# Reading a nanobody interface on an aldehyde-activating protein

The starting design is a nanobody that rests its CDR2 and CDR3 loops against an aldehyde-activating protein from Alphaproteobacteria. All structures and outcomes here are model predictions, not experimental results.

Target: MIDAPSNTHGQCHCGAVKFEGKGPVKGVDACHCATCRHLNGGPYMGVGFHNGITLTQSDALKWYESSAWARRGFCGECGTSLFYNLKGSAFTSVSSGCLDMPRGLTLSREYFIDEKPDFYDFSGERPRLTAAEAFASFQKLDAQKDDDND

Starting design: QVQLVESGGGSVQAGGSLRLSCAASGRTDRLRAMAWFRQAPGKERENVAVIFFRSGSTYYAESVKGRFTISRDNAKNTVYLQMNSLKPEDTAVYYCAAFKEPGMFGLFSKAVDYWGQGTQVTVSS

The predicted pose of the binder on its target:
Amino acid sequence: MIDAPSNTHGQCHCGAVKFEGKGPVKGVDACHCATCRHLNGGPYMGVGFHNGITLTQSDALKWYESSAWARRGFCGECGTSLFYNLKGSAFTSVSSGCLDMPRGLTLSREYFIDEKPDFYDFSGERPRLTAAEAFASFQKLDAQKDDDND
Amino acid sequence: QVQLVESGGGSVQAGGSLRLSCAASGRTDRLRAMAWFRQAPGKERENVAVIFFRSGSTYYAESVKGRFTISRDNAKNTVYLQMNSLKPEDTAVYYCAAFKEPGMFGLFSKAVDYWGQGTQVTVSS
């Protein structure tokens, strides 16, 4: 019997924070920037949920306001780094290690490759963008969207 | 927590040069990038150049490539915009911007944490 697709479930290490990610999952994005490595002890490897998440258990969840536009969610009981959330949108990225993962997820993209320390590399082929390359691509998409809306 | 102060604006003839400075003060240890934006009358504010502190990499808007250079000094709390071969269309208020966390998921241009007051640049023909 084939079950209907459901949202992706996840939790922190101790189980005090539980959640569901809404919509399909496609791949894992890695960010090598200094902020992500400082907060996570290595690259941040996240799965994006453009329709957001639903918190089913959240009393231990804490938020660090990392910038004017972003916040990072973590468990106050066990310290698990859980979420990157863009304020003012539904978009939430979830640490891939916290998900009950379907088979077939791949490492799709690496950002801030020019900030990656030399002591590690990920095998395989995929786009590896410098900070400037990522910025250029997002600037172009923003300009296109503004023109379309006008 | 962070204040940005621009200087170096003014009036020049087309073909001339100006050098803008932006000094950051306060809790600057978490800044990861600084940038210049500009806004001409009746136009939206647009990015001109960015410098990323850890890698030293730079980005330039196509309209200024080859003419403008963003740089950061030894103190690492001041950035400059060297503007050469200025054209009348470069006339704008130039704003310094700073980022604690340059965006990584598609909202990069909206990730500015601090803005300066702006400095006027006028290029006459």

Numbering is sequential along each chain, not by an antibody scheme. The binder's N47, V50, F52 and Y59 gather around target F135, while S55 and S57 hydrogen-bond to target D114. In CDR3, E101 pairs with target R72.

Substitutions are always in the binder, and target residues are labelled as such. Each design is compared with the parent sequence, the best so far.

## R54E/F105Y

Q: R54 lies near target R37, and F105 rests on target Y44, Y84 and F91. Would you expect R54E/F105Y to loosen the binder's hold?

A: No, the predicted hold tightens, and this becomes the parent sequence. E54 turns a like-charge encounter into a salt bridge with target R37, while Y105 hydrogen-bonds to target D29. Either could explain the gain.

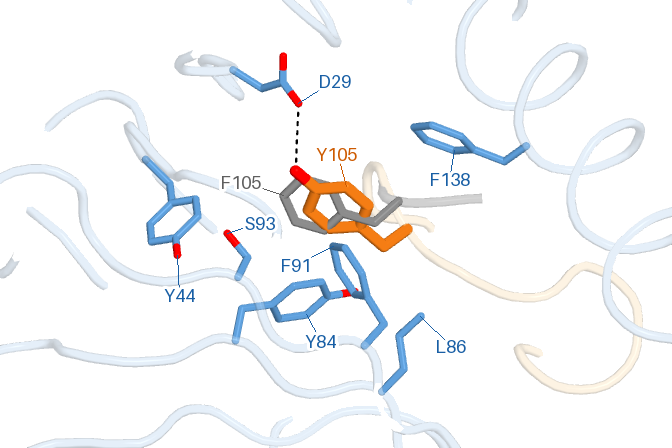
F105Y near target D29, Y84 and F91, with the old side chain gray, the new one orange and target residues blue. The close-ups each come from a single predicted structure, whose polar contacts are dashed; the text follows the consensus of the predictions, so the two can differ.

## P102T/M104P/K110R

Q: P102 and K110 graze target W69, and M104 meets target C31, Y111 and F138. Would P102T/M104P/K110R hurt the grip?

A: No, the predicted grip improves, and all three substitutions join the parent sequence. T102's backbone hydrogen-bonds to target T35 and R72, P104 sits against target C31 and Y84, and R110 pairs with target D142. Unlike proline, threonine has a backbone NH to donate, which may help.

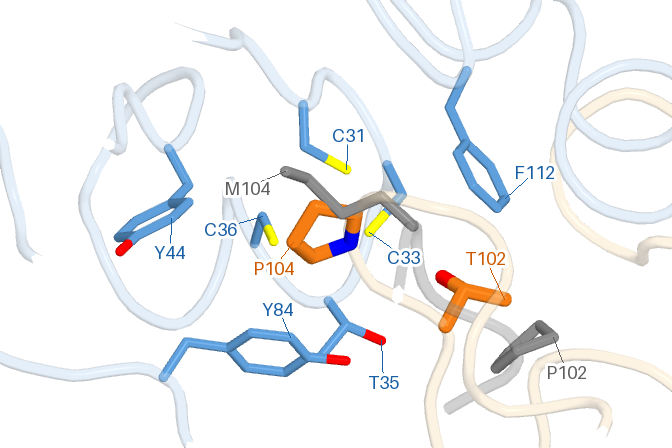
M104P and P102T near target C31, T35 and Y84.

## S55A/P104D/S109Y

Q: S55 bonds to target D114, P104 touches target C31 and Y84, and S109 has no lasting partner. How does S55A/P104D/S109Y change predicted affinity?

A: It falls sharply, and the parent sequence stays. The binder shifts, with D104 moving to target S66, S67 and R72, and A55 cannot keep serine's bond. D104 may be competing for E101's partners.

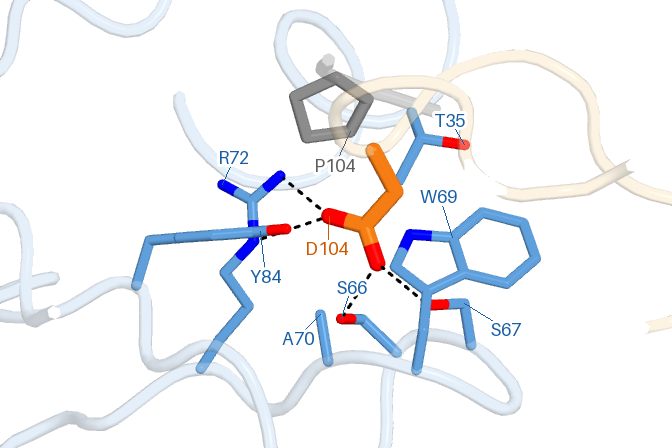
P104D near target S66, S67 and R72, with the old binder overlaid on the new pose.

## T102P/L107S/R110K

Q: T102 bonds to target T35 and R72, L107 brushes target W69, and R110 pairs with target D142. Does binding get worse or better with T102P/L107S/R110K?

A: Worse, the prediction says, so none is kept. K110 finds target D146 instead, and S107 has no regular partner. P102 loses threonine's backbone bonds, a plausible cause.

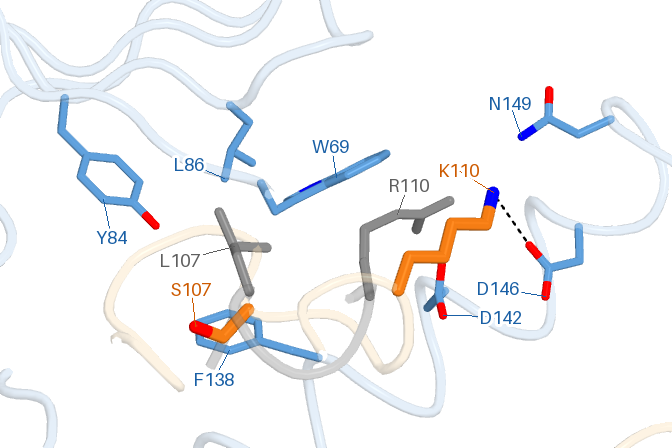
R110K and L107S near target W69, D142 and D146.

## V50L/F52L/Y105L

Q: V50 and F52 both touch target F135, and Y105 bonds to target D29. Would you expect V50L/F52L/Y105L to loosen the hold?

A: Yes, the modelled hold loosens greatly, and the parent sequence stands. L52 moves to target F112 and E115, L105 cannot bond to target D29, and S55 leaves target D114. Leucine may be a poor substitute for these broad aromatic rings.

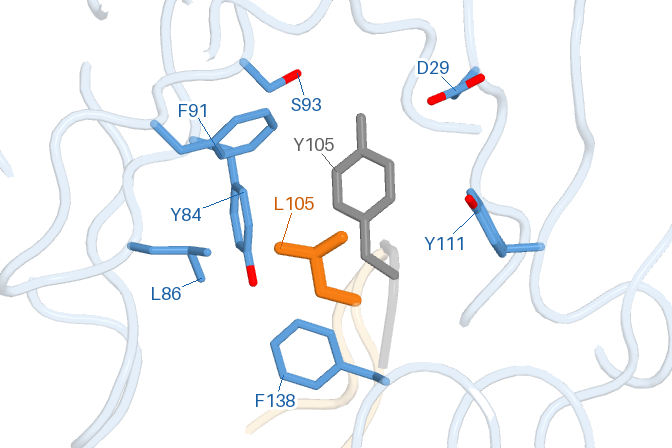
Y105L near target D29, L86 and F138.

## F99N/F108G/R110K

Q: F99 and F108 only skim target W69 and F135, respectively, while R110 pairs with target D142. Would F99N/F108G/R110K hurt the grip?

A: No, predicted binding holds about steady, and the parent sequence is retained. K110 again pairs with target D146. The two rings apparently contribute little, and one salt bridge may replace the other.

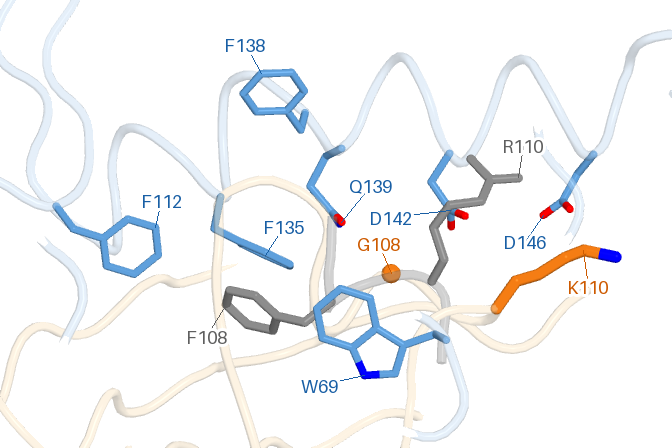
R110K and F108G near target F135, D142 and D146.

## S57P/F99Y

Q: S57 bonds to target D114 and the backbone of target A132, while F99 grazes target W69. What does S57P/F99Y do to predicted affinity?

A: It falls, so neither is kept. Y99 merely brushes target F135, and P57 makes neither of serine's bonds. Proline's missing hydroxyl and constrained backbone probably suit this spot poorly.

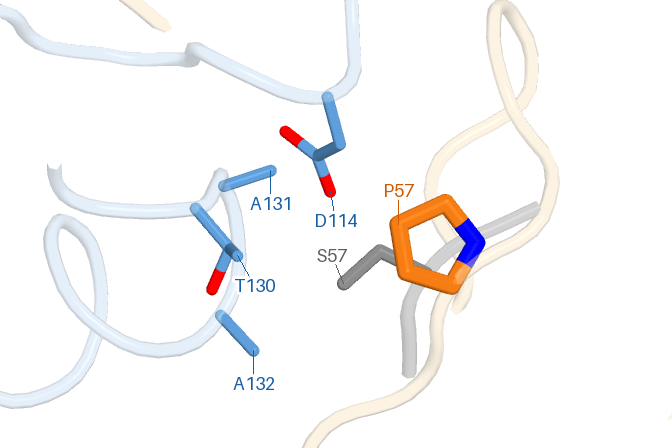
S57P near target D114 and A132.

## R30S/A111L/D113I

Q: R30 has no regular partner, A111 touches target W69, and D113 bonds to the backbone of target A68. Is binding worse or better with R30S/A111L/D113I?

A: Most likely worse, and the parent sequence stays. L111 still touches target W69, but I113 loses the bond, and E101 lets go of target S67. This polar edge may disfavor hydrophobic bulk.

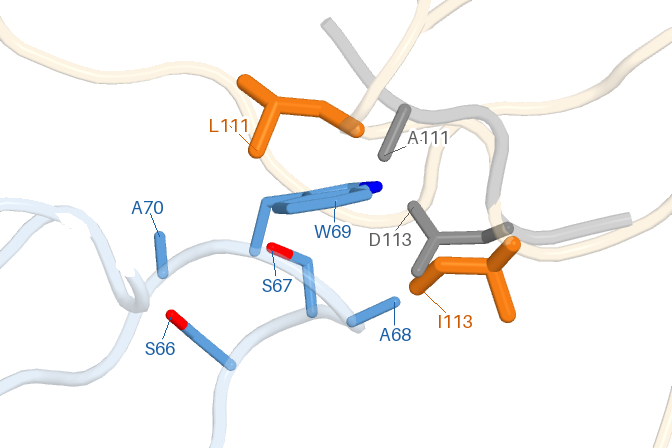
A111L and D113I near target S67, A68 and W69.

## R30G/R32K/F99Y

Q: R30 has no lasting contact, R32 skims target A34, T35 and H38, and F99 grazes target W69. Would you expect R30G/R32K/F99Y to loosen the hold?

A: No, the predicted hold is about unchanged, as is the parent sequence. K32 just reaches target T35, and the others have no regular partners. F99Y's apparent tolerance here points to S57P as the cause of the earlier decline.

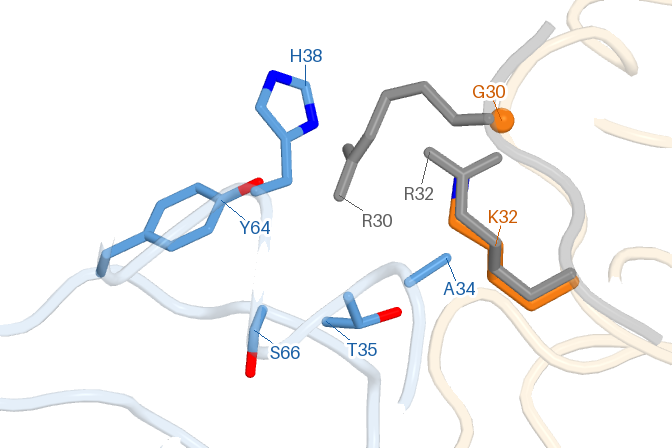
R32K and R30G near target A34, T35 and H38.

## G106Y/S109D

Q: G106 lightly touches target F135 and F138, and S109 has no lasting partner. Would G106Y/S109D hurt the grip?

A: No, binding is computed to stay about level, and the parent sequence remains. Y106 nestles against target W69, F135 and F138, but the S57 bond to target D114 and the Y105 bond to target D29 disappear. New packing may offset those losses.

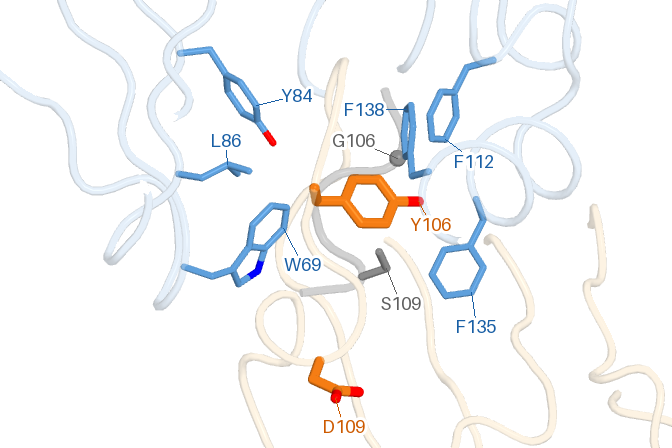
G106Y and S109D near target W69, F135 and F138, with the old binder overlaid on the new pose.

## T102Q/G103I/R110Q

Q: T102 rests on target C33 and F112, G103 lies near target C31, C36 and Y84, and R110 pairs with target D142. How does predicted affinity respond to T102Q/G103I/R110Q?

A: It drops steeply, so none carries forward. Q102 bonds to target T35 and E115, but Q110 forms no salt bridge, and I103 ends up near target F135 and F138. Isoleucine may not fit where glycine does.

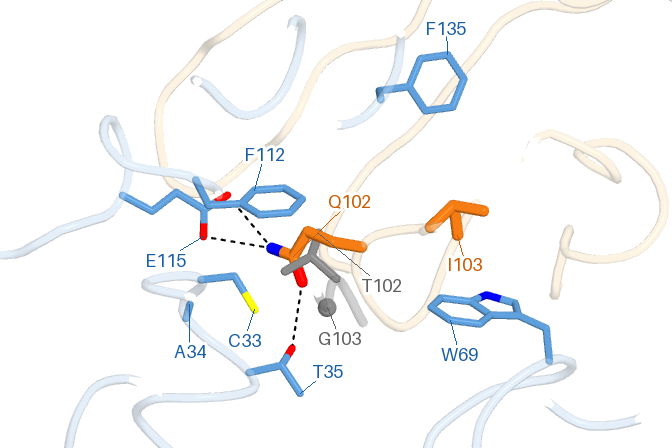
T102Q and G103I near target T35, E115 and F135.

## G103P/S109Y

Q: G103 sits close to target C31, C33 and C36, while S109 has no regular contact. Does G103P/S109Y make binding worse or better?

A: Much worse, by prediction, and the parent sequence stays. P103 lands on target W69, Y109 grazes target D142, and R110 loses its salt bridge. The loop may need glycine's smallness and flexibility, though S109Y could also contribute.

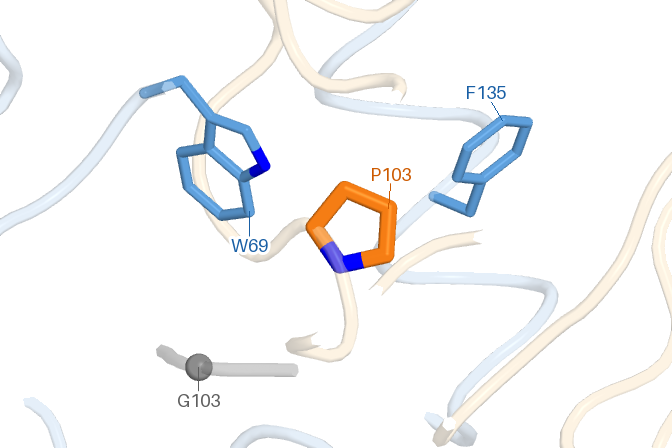
G103P near target W69 and F135, with the old binder overlaid on the new pose.

## F52S/Y59W/F99I

Q: F52 covers target A131, A132 and F135, Y59 meets target F135 and A136, and F99 brushes target W69. Would you expect F52S/Y59W/F99I to loosen the hold?

A: Yes, the predicted hold is far looser, and none is kept. The binder repositions: S52 makes only glancing contact, W59 leaves target F135, and E54 loses target R37. I99 reaches target F135 but seemingly cannot replace the lost aromatic packing.

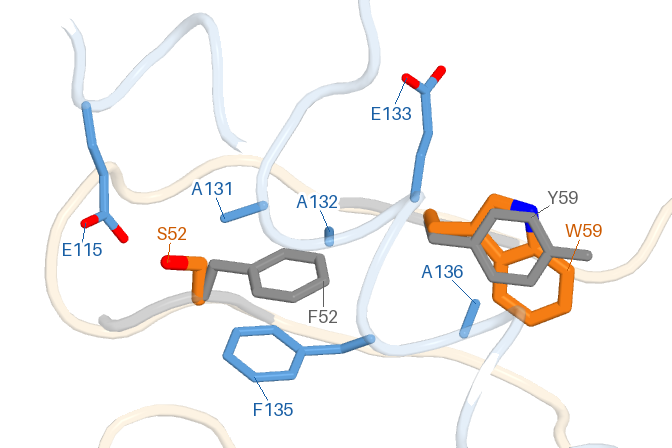
Y59W and F52S near target A132, F135 and A136, with the old binder overlaid on the new pose.

## E101T/L107M/D113G

Q: E101 bonds to target S66, S67 and R72, L107 skims target W69, and D113 bonds to target A68. Would E101T/L107M/D113G hurt the grip?

A: Yes, predicted binding weakens, and the parent sequence stands. T101 and M107 make only light contact, and G113 nothing lasting. Removing both carboxylates probably costs the polar network.

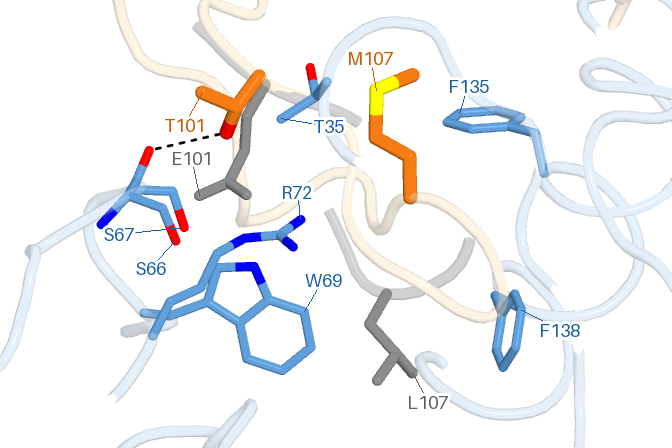
E101T and L107M near target S66, R72 and F138.

## R30I/F52G

Q: R30 has no lasting partner, and F52 covers target A131, A132 and F135. What does R30I/F52G do to predicted affinity?

A: It falls sharply, so neither is kept. Neither new residue makes lasting contact, and N47 and Y59 both leave target F135. Since position 30 lies outside the interface, the missing ring is the likelier cause.

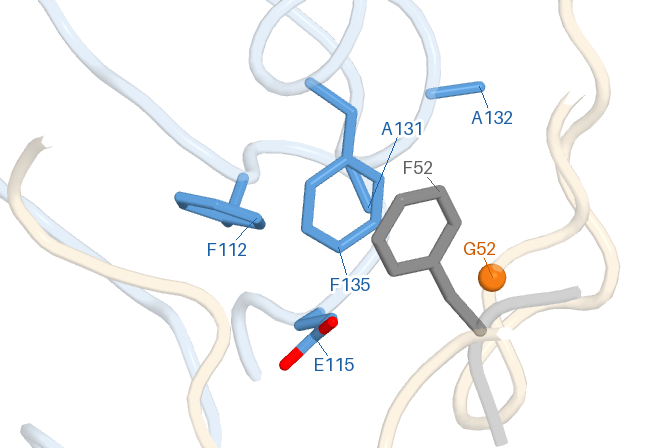
F52G near target A131, A132 and F135.

## The best design

The best design carries R54E/P102T/M104P/F105Y/K110R. It is predicted to bind far better than the start, with a confidently modelled interface.

Final sequence: QVQLVESGGGSVQAGGSLRLSCAASGRTDRLRAMAWFRQAPGKERENVAVIFFESGSTYYAESVKGRFTISRDNAKNTVYLQMNSLKPEDTAVYYCAAFKETGPYGLFSRAVDYWGQGTQVTVSS

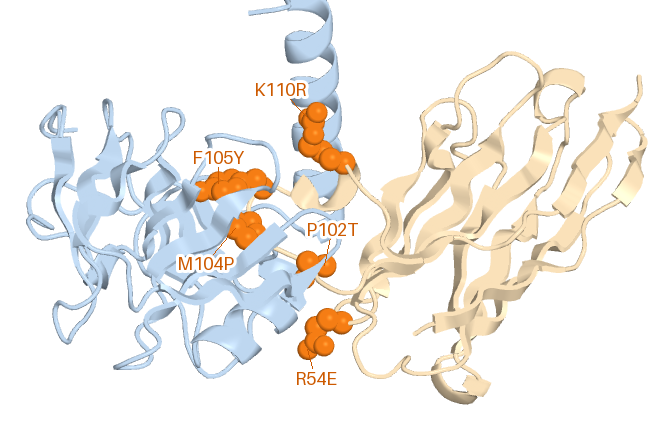
The final complex, with the target pale blue, the binder pale orange and side chains that differ from the start as orange spheres.

## What this target wants

Because substitutions come in groups, single-position preferences are inferences. In CDR2, the predictions favor an aromatic F52 against the target's A131, A132 and F135, supported by V50 and Y59. They also favor an acidic E54 facing target R37, and small hydroxyl side chains at 55 and 57 for target D114.

In CDR3, they favor acids at 101 and 113 along the target's S66 to R72 stretch, and a compact T102, G103, P104 segment near the target's cysteines. Tyrosine at 105 can reach target D29, and a positive charge at 110 can meet target D142 or D146. Binder positions 30, 32, 99 and 108 appear more forgiving.

The predictions argue against removing the ring at 52, placing proline at 57 or 102, replacing G103 with larger residues, introducing an acid at 104, or stripping the carboxylates from 101 and 113.